Shaping an antibody Fv against late control gene D protein

An arginine in a target loop is the landmark of this site, touched by both VH and VL of the starting antibody. Nearby lies a patch of strands that mixes basic and acidic side chains with a leucine. The target is late control gene D protein (GPD) from Rhodanobacteraceae, possibly a single domain of it. All structures and binding effects here are computed, and only experiments could confirm them.

Target sequence: MKLQIEGQSLRVRIGEVELASLLVGQPVVSHTRFTHDMSLSCTLRAVAGAAARFSGPAVAWTIDLPEDSLRAYAATLPSRDGLTFVLESGEGEPLELLFDVDVRDSVRHRRAK

Starting Fv: VH: QVQLQESGPGLVKPSETLSLTCTVSGFSIFFRRLHWVRQAPGKGLEWLGVIDQDGEPDYNTPFTSRLTISVDTSKNQFSLKLSSVTAADTAVYYCARSSADGLAHWGQGTLVTVSS VL: EIVLTQSPDFQSVTPKEKVTITCRASQSVGSYLHWYQQKPDQSPKLLIKHATTLDSGIPSRFSGSGSGTDFTLTINSLEAEDAATYYCQQSYSDESTFGQGTKLEIK

Here is the predicted structure of the unmutated complex.
């Protein structure tokens, strides 16, 4: 899992193996230890419904993605574009959540040599 | 509401550089695939190139030596520069954003004429 | 370069009729083919993505089919507002290409 943040844009990129795990109902988890006292976990889940969700405390993120959107997207792989969700973040600018599967990894997994 | 708007000079002299900007609204420009497409008067659509989520461009092969696509995140804009222009580069220029690999959002287009 | 060849170049059509436009690729593009409508003095509008999927807000009279090298855009009951030029586009290659266009006019 690769995480990129710029302002109110959060991009999550995974590989095909991680996508396969999501689609069978297994969470995908990323851990980063910043110091011996501080770490971040990010858990990606496929969920029922039409809406993405970002939740959890500052050190333990949960990102819920609509399962039907993930399956429709997976059927189009290798794809150079991903999914986009606009999430409310209180009174300010919304959080843009961008999710994609690494196109190079998809090409290796899905297209003939 | 997703919107894209092209801007730049409508007239460019031969051998000079054509320079256009696309201003976007309704979305952040970070981590986006953003395209340029042109259409010569009375002709079909011609894909010029894209800048990807990592800021890496892919160009239509005939343009690789003349074309630069770049992003200015401080202005929520991306740009096209086409060097050494001729009358054959006269066209309406569109900026676009792809979704699921299709070009789902287009600017209004801007006519650029290359003439002495 | 992947060349896309559309047929016909031009067709005069009657409202309520079924219209078929074809796009043939010079090599396989899988399902990475998209269809656009462009009316005079307007920007192109995405109709169909990935050969068969209607874009949001596109009327159900539009449909797409095919894979590999041979693709079809169908308008099942033509309306007067469907008079436009139609383009196919492949995104299989890093270098995308468009077909030459098919112009539909109303009789």
């Amino acid at each position: 899992m690769k995480l990129q943040i710029e302002g109110q844009s959060l991009r999550v990129r995974i590989g095909e193996v991680e996508l396969a795990s999501l689609l069978v109902g297994q969470p995908v988890v990323s851990h980063t230890r910043f110091t011996h006292d501080m770490s971040l976990s990010c858990t990606l889940r496929a969920v029922a419904g039409a809406a993405a969700r970002f939740s959890g405390p500052a050190v333990a993120w949960t990102i819920d993605l609509p399962e039907d959107s993930l399956r429709a997207y997976a059927a189009t792989l290798p794809s150079r574009d991903g999914l986009t969700f606009v999430l409310e973040s209180g009174e300010g600018e919304p959080l843009e959540l961008l999710f994609d599967v690494d196109v190079r990894d998809s090409v290796r997994h899905r297209r003939a040599k | 509401q997703v919107q894209l708007q092209e801007s730049g000079p409508g007239l460019v002299k031969p051998s000079e550089t054509l320079s256009l900007t696309c201003t976007v609204s309704g979305f952040s420009i970070f981590f986006r695939r953003l395209h340029w497409v042109r259409q010569a008067p009375g002709k079909g659509l011609e894909w010029l190139g894209v800048i990807d989520q990592d800021g890496e461009p892919d160009y239509n092969t005939p343009f690789t030596s003349r074309l630069t696509i770049s992003v200015d995140t401080s202005k929520n804009q991306f740009s096209l520069k086409l060097s050494s222009v001729t009358a054959a580069d006269t066209a309406v220029y569109y900026c676009a954003r792809s979704s699921a690999d299709g070009l789902a959002h287009w600017g209004q287009g801007t006519l650029v004429t290359v003439s002495s | 370069e992947i060349v896309l060849t559309q047929s016909p170049d031009f067709q005069s059509v009657t409202p309520k009729e079924k219209v078929t436009i074809t796009c043939r690729a010079s090599q396989s593009v899988g399902s990475y083919l998209h269809w656009y409508q462009q009316k005079p003095d307007q920007s192109p509008k995405l109709l169909i993505k990935h050969a068969t999927t209607l874009d949001s807000g596109i009327p159900s009279r539009f449909s797409g089919s095919g894979s590999g090298t041979d693709f079809t855009l169908t308008i099942n009951s033509l309306e007067a507002e469907d008079a436009a030029t139609y383009y196919c586009q492949q995104s299989y290659s890093d270098e995308s290409t468009f077909g030459q266009g098919t112009k539909l006019e109303i009789k």

Numbering is sequential along each chain, and binder residues carry VH or VL. The arginine, target R80, forms a salt bridge with VL D94 and hydrogen bonds with the backbone of VL S91 and Y92. Its neighbor, target D81, meets VH R33, S98 and D101, while VH F31 and R32 lie against the strands. Each mutant is built on and compared with the incumbent, the best design so far.

VH R32N/S99E scores far below the starting design. VH R32 pairs with target E96, hydrogen bonds to target T84 and rests on target L98, a reach asparagine probably cannot match. VH E99 also brings an acid near target D81. The mutant has no reliable pose, so either explanation remains an inference.

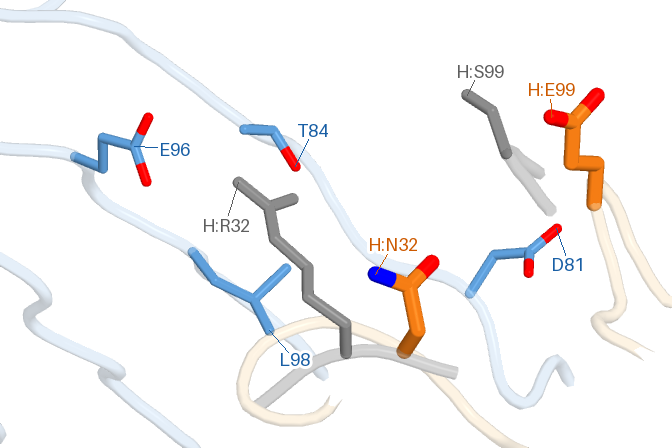
VH R32N/S99E near target D81, T84, E96 and L98, with old side chains gray, new ones orange and target residues blue. Dashes in these pictures mark polar contacts in a single prediction; the text follows the consensus of the predictions, so the two can differ.

With VH R32K/Q53E, predicted binding is reduced. Lysine keeps the charge facing target E96 but lacks arginine's broad hydrogen-bonding head. VH Q53 lies against target R11 and bonds to the backbone of target R80, and glutamate could not replace it as a donor. The new contacts are uncertain.

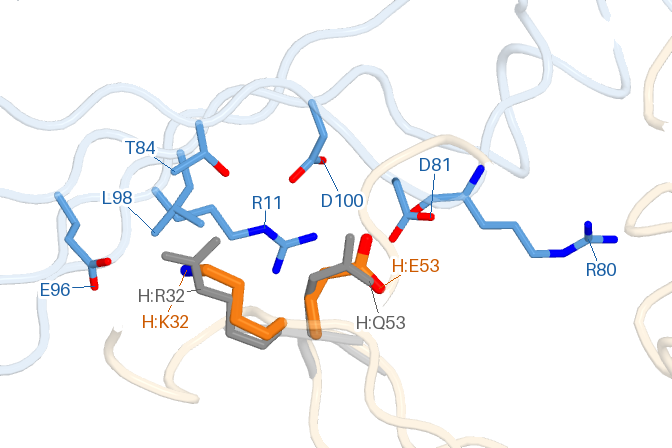
VH R32K/Q53E laid onto the earlier design's pose, with target R11, R80, T84 and E96.

VL Y92W/D94N is expected to be a much weaker binder. The amide removes the charge that pairs VL D94 with target R80, and tryptophan enlarges the ring against target R111. Losing the salt bridge is a plausible cause, although the model cannot place this mutant with confidence.

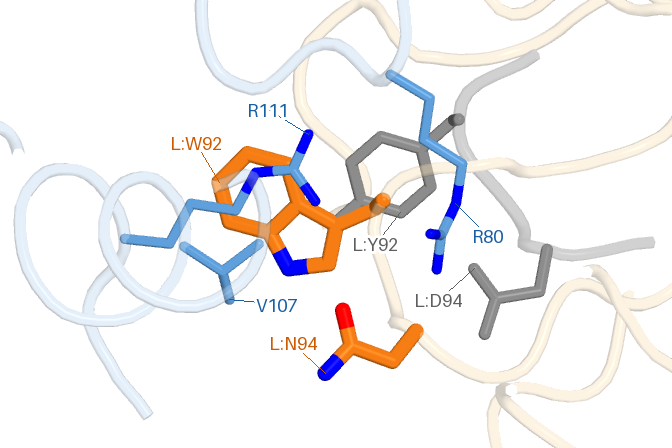
VL Y92W/D94N beside target R80, V107 and R111.

Combining VH R33W with VL Y92E sharply reduces predicted binding, and no dependable complex emerges. In the incumbent, VH R33 lies along target R80 despite their like charges and forms a salt bridge with target D81. Tryptophan offers that acid no countercharge, while VL E92 gives up the aromatic surface against target R111.

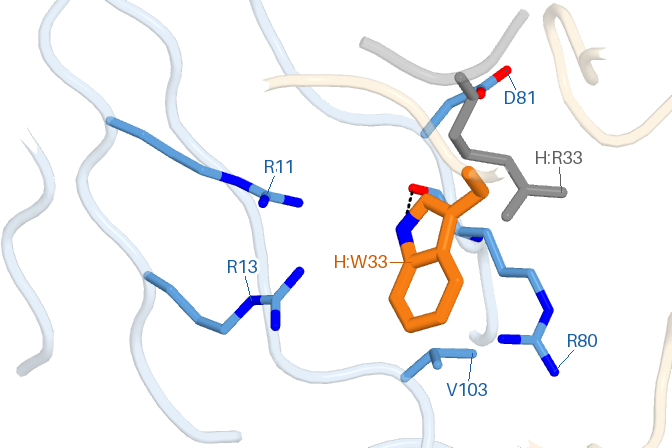
VH R33W among target R11, R13, R80 and D81.

VH S98D with VL H50T is predicted to bind far more weakly. VH S98 hydrogen bonds to target D81, so aspartate probably sets one carboxylate against another. Threonine may also be too short to reach target T76 as VL H50 does. The pose is too uncertain to check either idea.

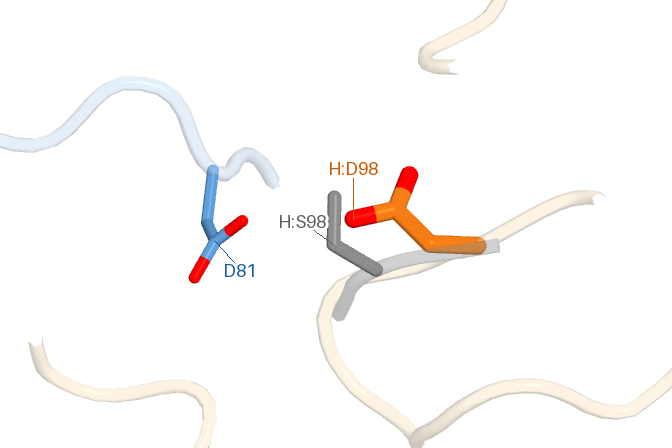
VH S98D next to target D81.

The mutant carrying VH D54W and VL S91W scores below the incumbent. VH D54 makes salt bridges with target R11 and R13, which an indole cannot do. VL S91 meets target R80 through its backbone, so any harm there would presumably come from bulk. Where the new rings sit is unresolved.

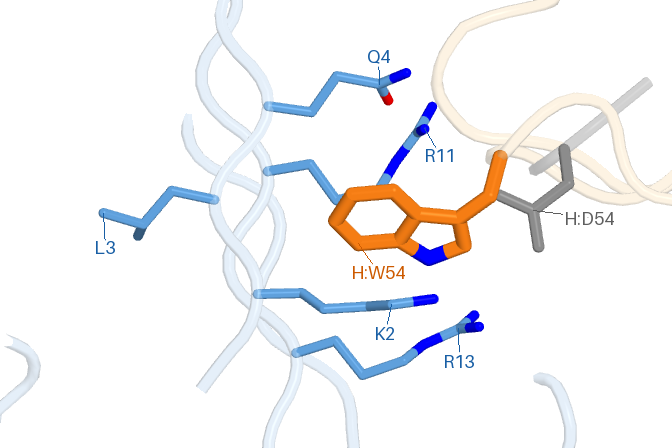
VH D54W with target K2, Q4, R11 and R13.

VH F30S/A100V improves predicted binding and becomes the incumbent. Where phenylalanine only leans on target E6, serine adds a hydrogen bond, a natural match for a carboxylate, and framework residue VH T73 now bonds to the same glutamate. VH V100 reaches target T76, whereas alanine merely grazes target D81. VH R32 loses its contact with target L98. Either change could account for the gain.

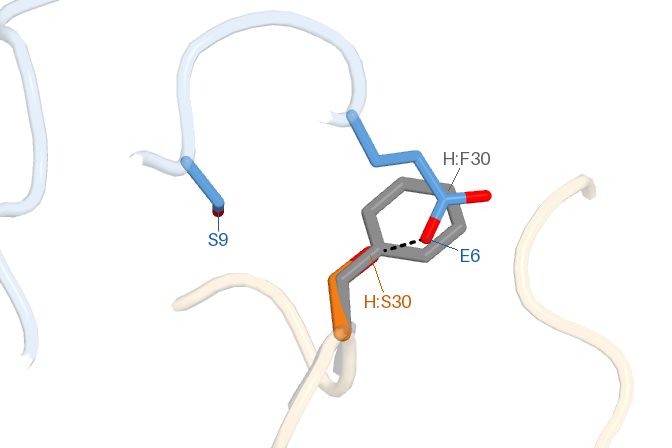
VH F30S beside target E6 and S9.

For VH S98Y/D101R, predicted binding is greatly reduced. Although close to the like charge of target D81, VH D101 is hydrogen bonded along target S79, R80 and D81. Arginine might seem the better electrostatic partner, but it probably disrupts that fit, and tyrosine may crowd the spot where VH S98 bonds to target D81. No trustworthy pose is found.

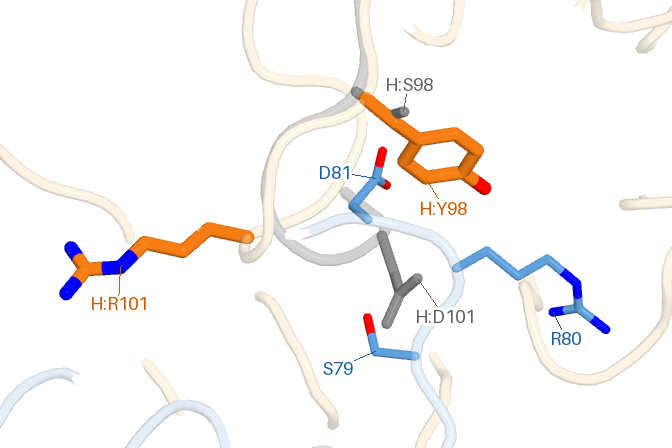
VH S98Y/D101R overlaid on the earlier design's pose, with target S79, R80 and D81.

VH S30H/R32Q is expected to be a weaker binder. Histidine keeps the hydrogen bond to target E6 and also touches target S9, but VH T73 lets go of the glutamate. Glutamine only brushes target E96 and L98, without the arginine's salt bridge or its bond to target T84. Both losses may contribute.

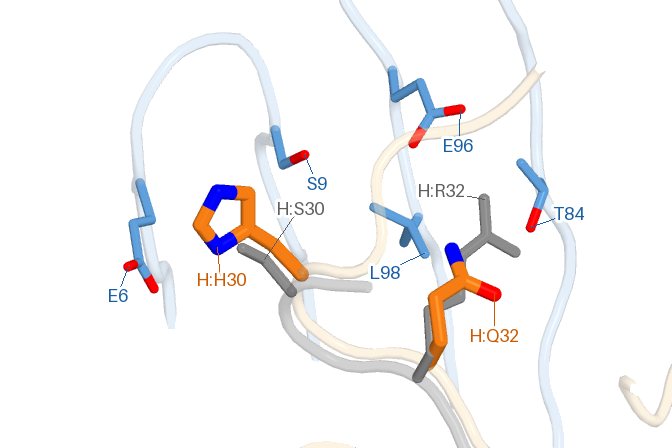
VH S30H/R32Q with target E6, S9, T84, E96 and L98.

VH S30N/R32G scores far below the incumbent. Asparagine could in principle still bond to target E6, but glycine leaves no side chain for target T84 and E96 and may loosen CDR-H1. That makes the missing arginine the likelier cause, though there is no firm pose to show it.

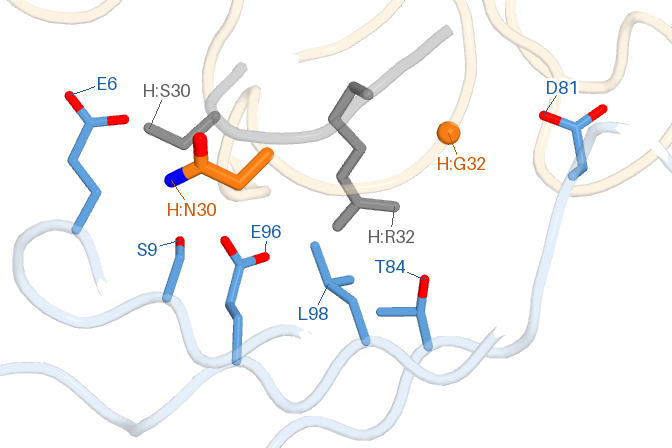
VH S30N/R32G placed on the earlier design's pose, near target E6, S9, T84 and E96.

Predicted binding is reduced by VH S30H/S99D. Histidine again bonds to target E6 while VH T73 loses its hold there, which suggests that the ring keeps the framework away. VH D99 has as little contact with target D81 as the serine it replaces, but its charge may be unwelcome even at a distance.

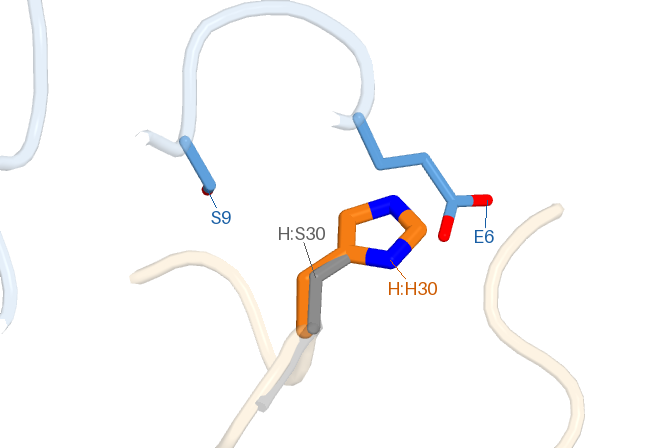
VH S30H against target E6 and S9.

VH S30Y/F31K is predicted to bind much more weakly, with its placement left uncertain. The VH F31 ring spreads over target Q4, I5, E6, S9, R11 and L98. Lysine lacks that flat face and would bring a positive charge toward target R11. Tyrosine meanwhile restores bulk beside target E6.

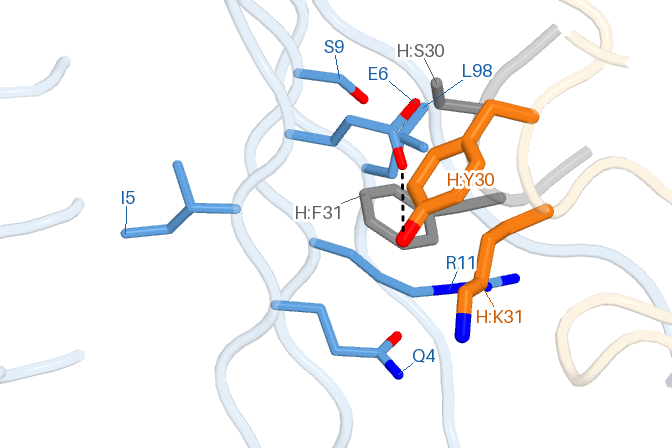
VH S30Y/F31K over target Q4, I5, E6, S9, R11 and L98.

VH S30G/R33Y brings a large drop in predicted binding. Glycine removes the hydroxyl that bonds to target E6, and tyrosine removes the charge paired with target D81. As with tryptophan, an aromatic in place of VH R33 accompanies an unreliable pose, though neither is tested alone.

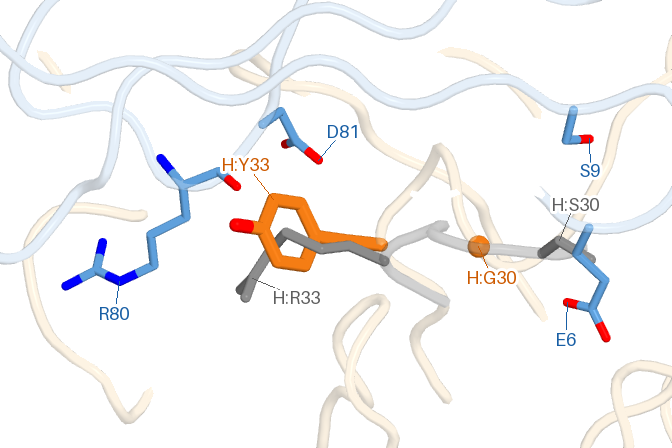
VH S30G/R33Y superposed on the earlier design's pose, with target E6, S9, R80 and D81.

VH D101T together with VL Y92W scores below the incumbent. Tryptophan preserves the tyrosine's backbone bond to target R80 and its contact with target R111. Threonine, however, loses the hydrogen bonds along target S79, R80 and D81 and just skims the last of these. The contacts therefore point toward the VH change.

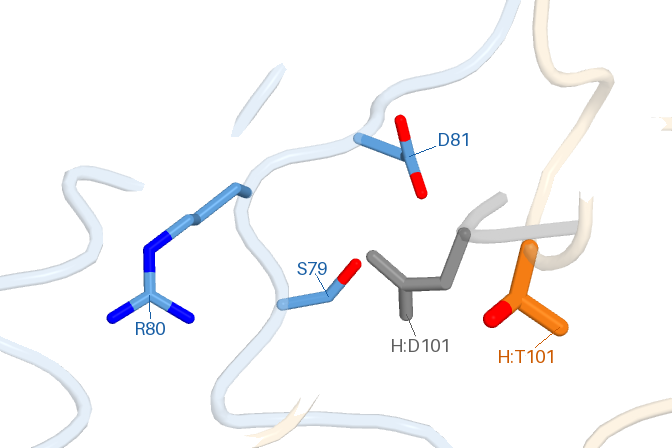
VH D101T alongside target S79, R80 and D81.

VH S28T with VL V29I is predicted to bind more tightly, and both changes are carried forward. In the outgoing incumbent, VH S28 has only a backbone bond to target E96. Threonine keeps it and adds side-chain bonds to target S9 and E96, perhaps because branching steadies the hydroxyl. Neither VL V29 nor I29 makes a persistent target contact, though an indirect effect is possible. The gain comes despite VH R33 losing its salt bridge to target D81.

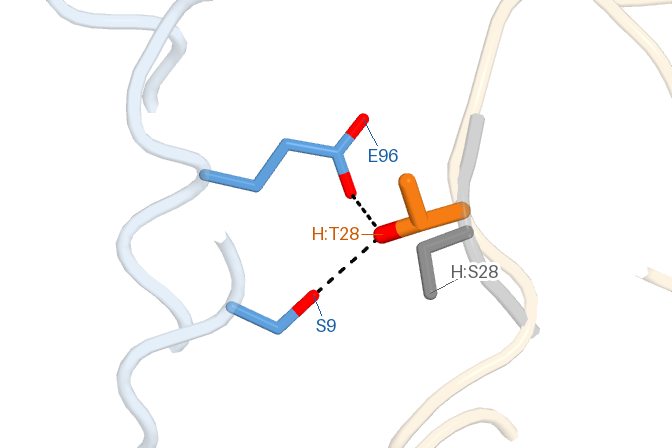
VH S28T with target S9 and E96.

VH D54E/V100G is expected to be a stronger binder and takes over as incumbent. By this stage VH D54 hydrogen bonds to target Q4 and pairs only with target R11. Glutamate trades that arrangement for salt bridges with target K2, R11 and R13, presumably through its longer reach. Glycine gives up valine's contact with target T76, so that contact appears dispensable, although the separate effects are unknown.

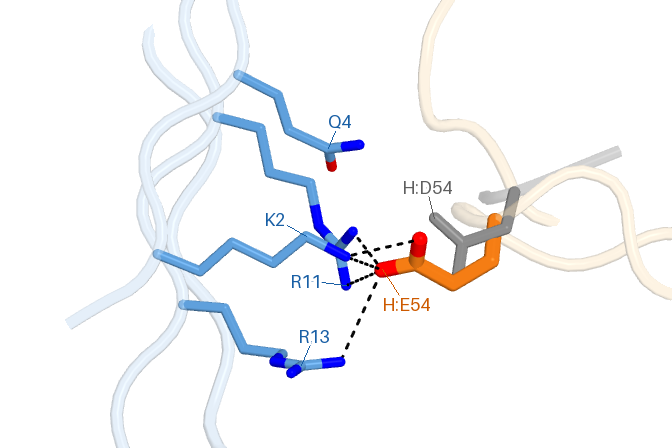
VH D54E among target K2, Q4, R11 and R13.

With VH S98D/D101P, predicted binding falls steeply and the complex is poorly defined. VH D98 again puts an acid by target D81. Proline removes both the carboxylate and the backbone NH of VH D101, which would be expected to undo its hydrogen bonds to the target loop.

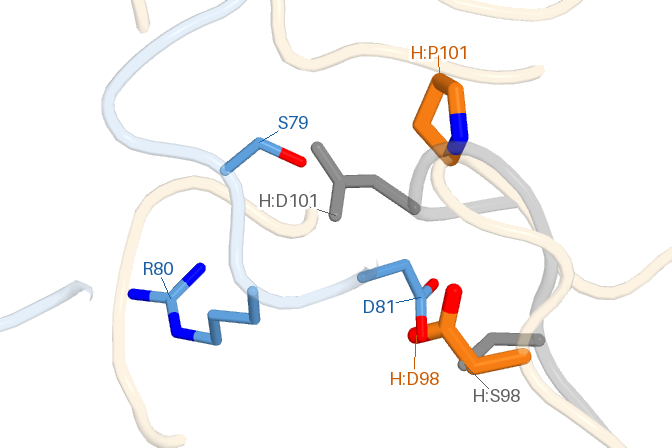
VH S98D/D101P laid onto the earlier design's pose, beside target S79, R80 and D81.

VH S99G/D101T scores far below the incumbent. VH S99 hardly meets target D81, but glycine there, next to VH G100, may make CDR-H3 too flexible. Threonine probably forfeits the bonds along target S79 to D81, as it does in the earlier mutant, though here no reliable pose confirms it.

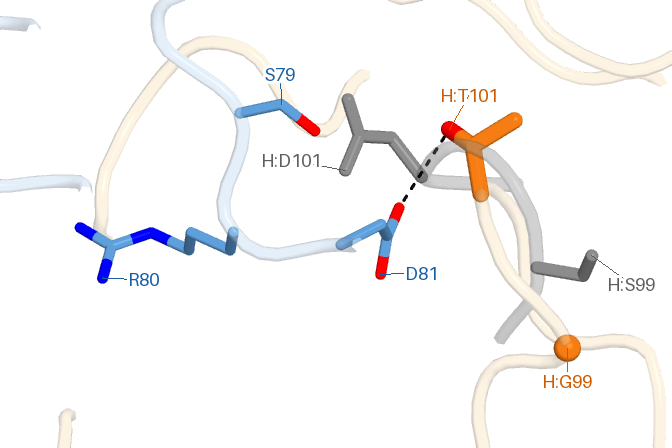
VH S99G/D101T near target S79, R80 and D81.

The best design overall carries VH S28T/F30S/D54E/A100G and VL V29I. It scores far above the start, and its interface is predicted with confidence.

Final Fv: VH: QVQLQESGPGLVKPSETLSLTCTVSGFTISFRRLHWVRQAPGKGLEWLGVIDQEGEPDYNTPFTSRLTISVDTSKNQFSLKLSSVTAADTAVYYCARSSGDGLAHWGQGTLVTVSS VL: EIVLTQSPDFQSVTPKEKVTITCRASQSIGSYLHWYQQKPDQSPKLLIKHATTLDSGIPSRFSGSGSGTDFTLTINSLEAEDAATYYCQQSYSDESTFGQGTKLEIK

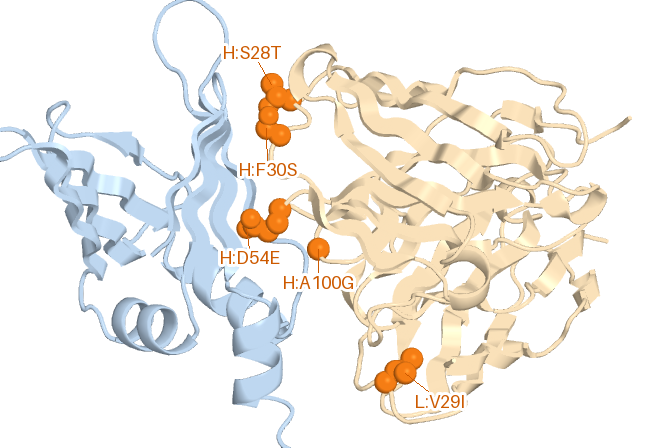
The whole final complex, with the target pale blue, the binder pale orange and side chains that differ from the start as orange spheres.

On the target's strands, the predictions favor an aromatic ring at VH 31 and an arginine at VH 32 that reaches target T84 and E96. Around these they favor small hydroxyl side chains: threonine at VH 28 for target S9 and E96, and serine at VH 30, sharing target E6 with VH T73. The basic cluster of target K2, R11 and R13 appears best met by glutamate at VH 54.

At the target loop, they favor keeping VL D94 opposite target R80, VH R33 and Q53 alongside it, VH S98 on target D81, and VH D101 bonded along the loop. VL Y32 holds the backbone of target T76 to P78, though it is never varied, and an aromatic at VL 92 covers target R111.

The predictions disfavor new acids at VH 98 or 99 near target D81, rings at VH 30, 33 or 54, and the replacements tried for VH F31, R32 and D101. Because the changes always come in pairs, each single-position preference is an inference from outcomes and contacts together.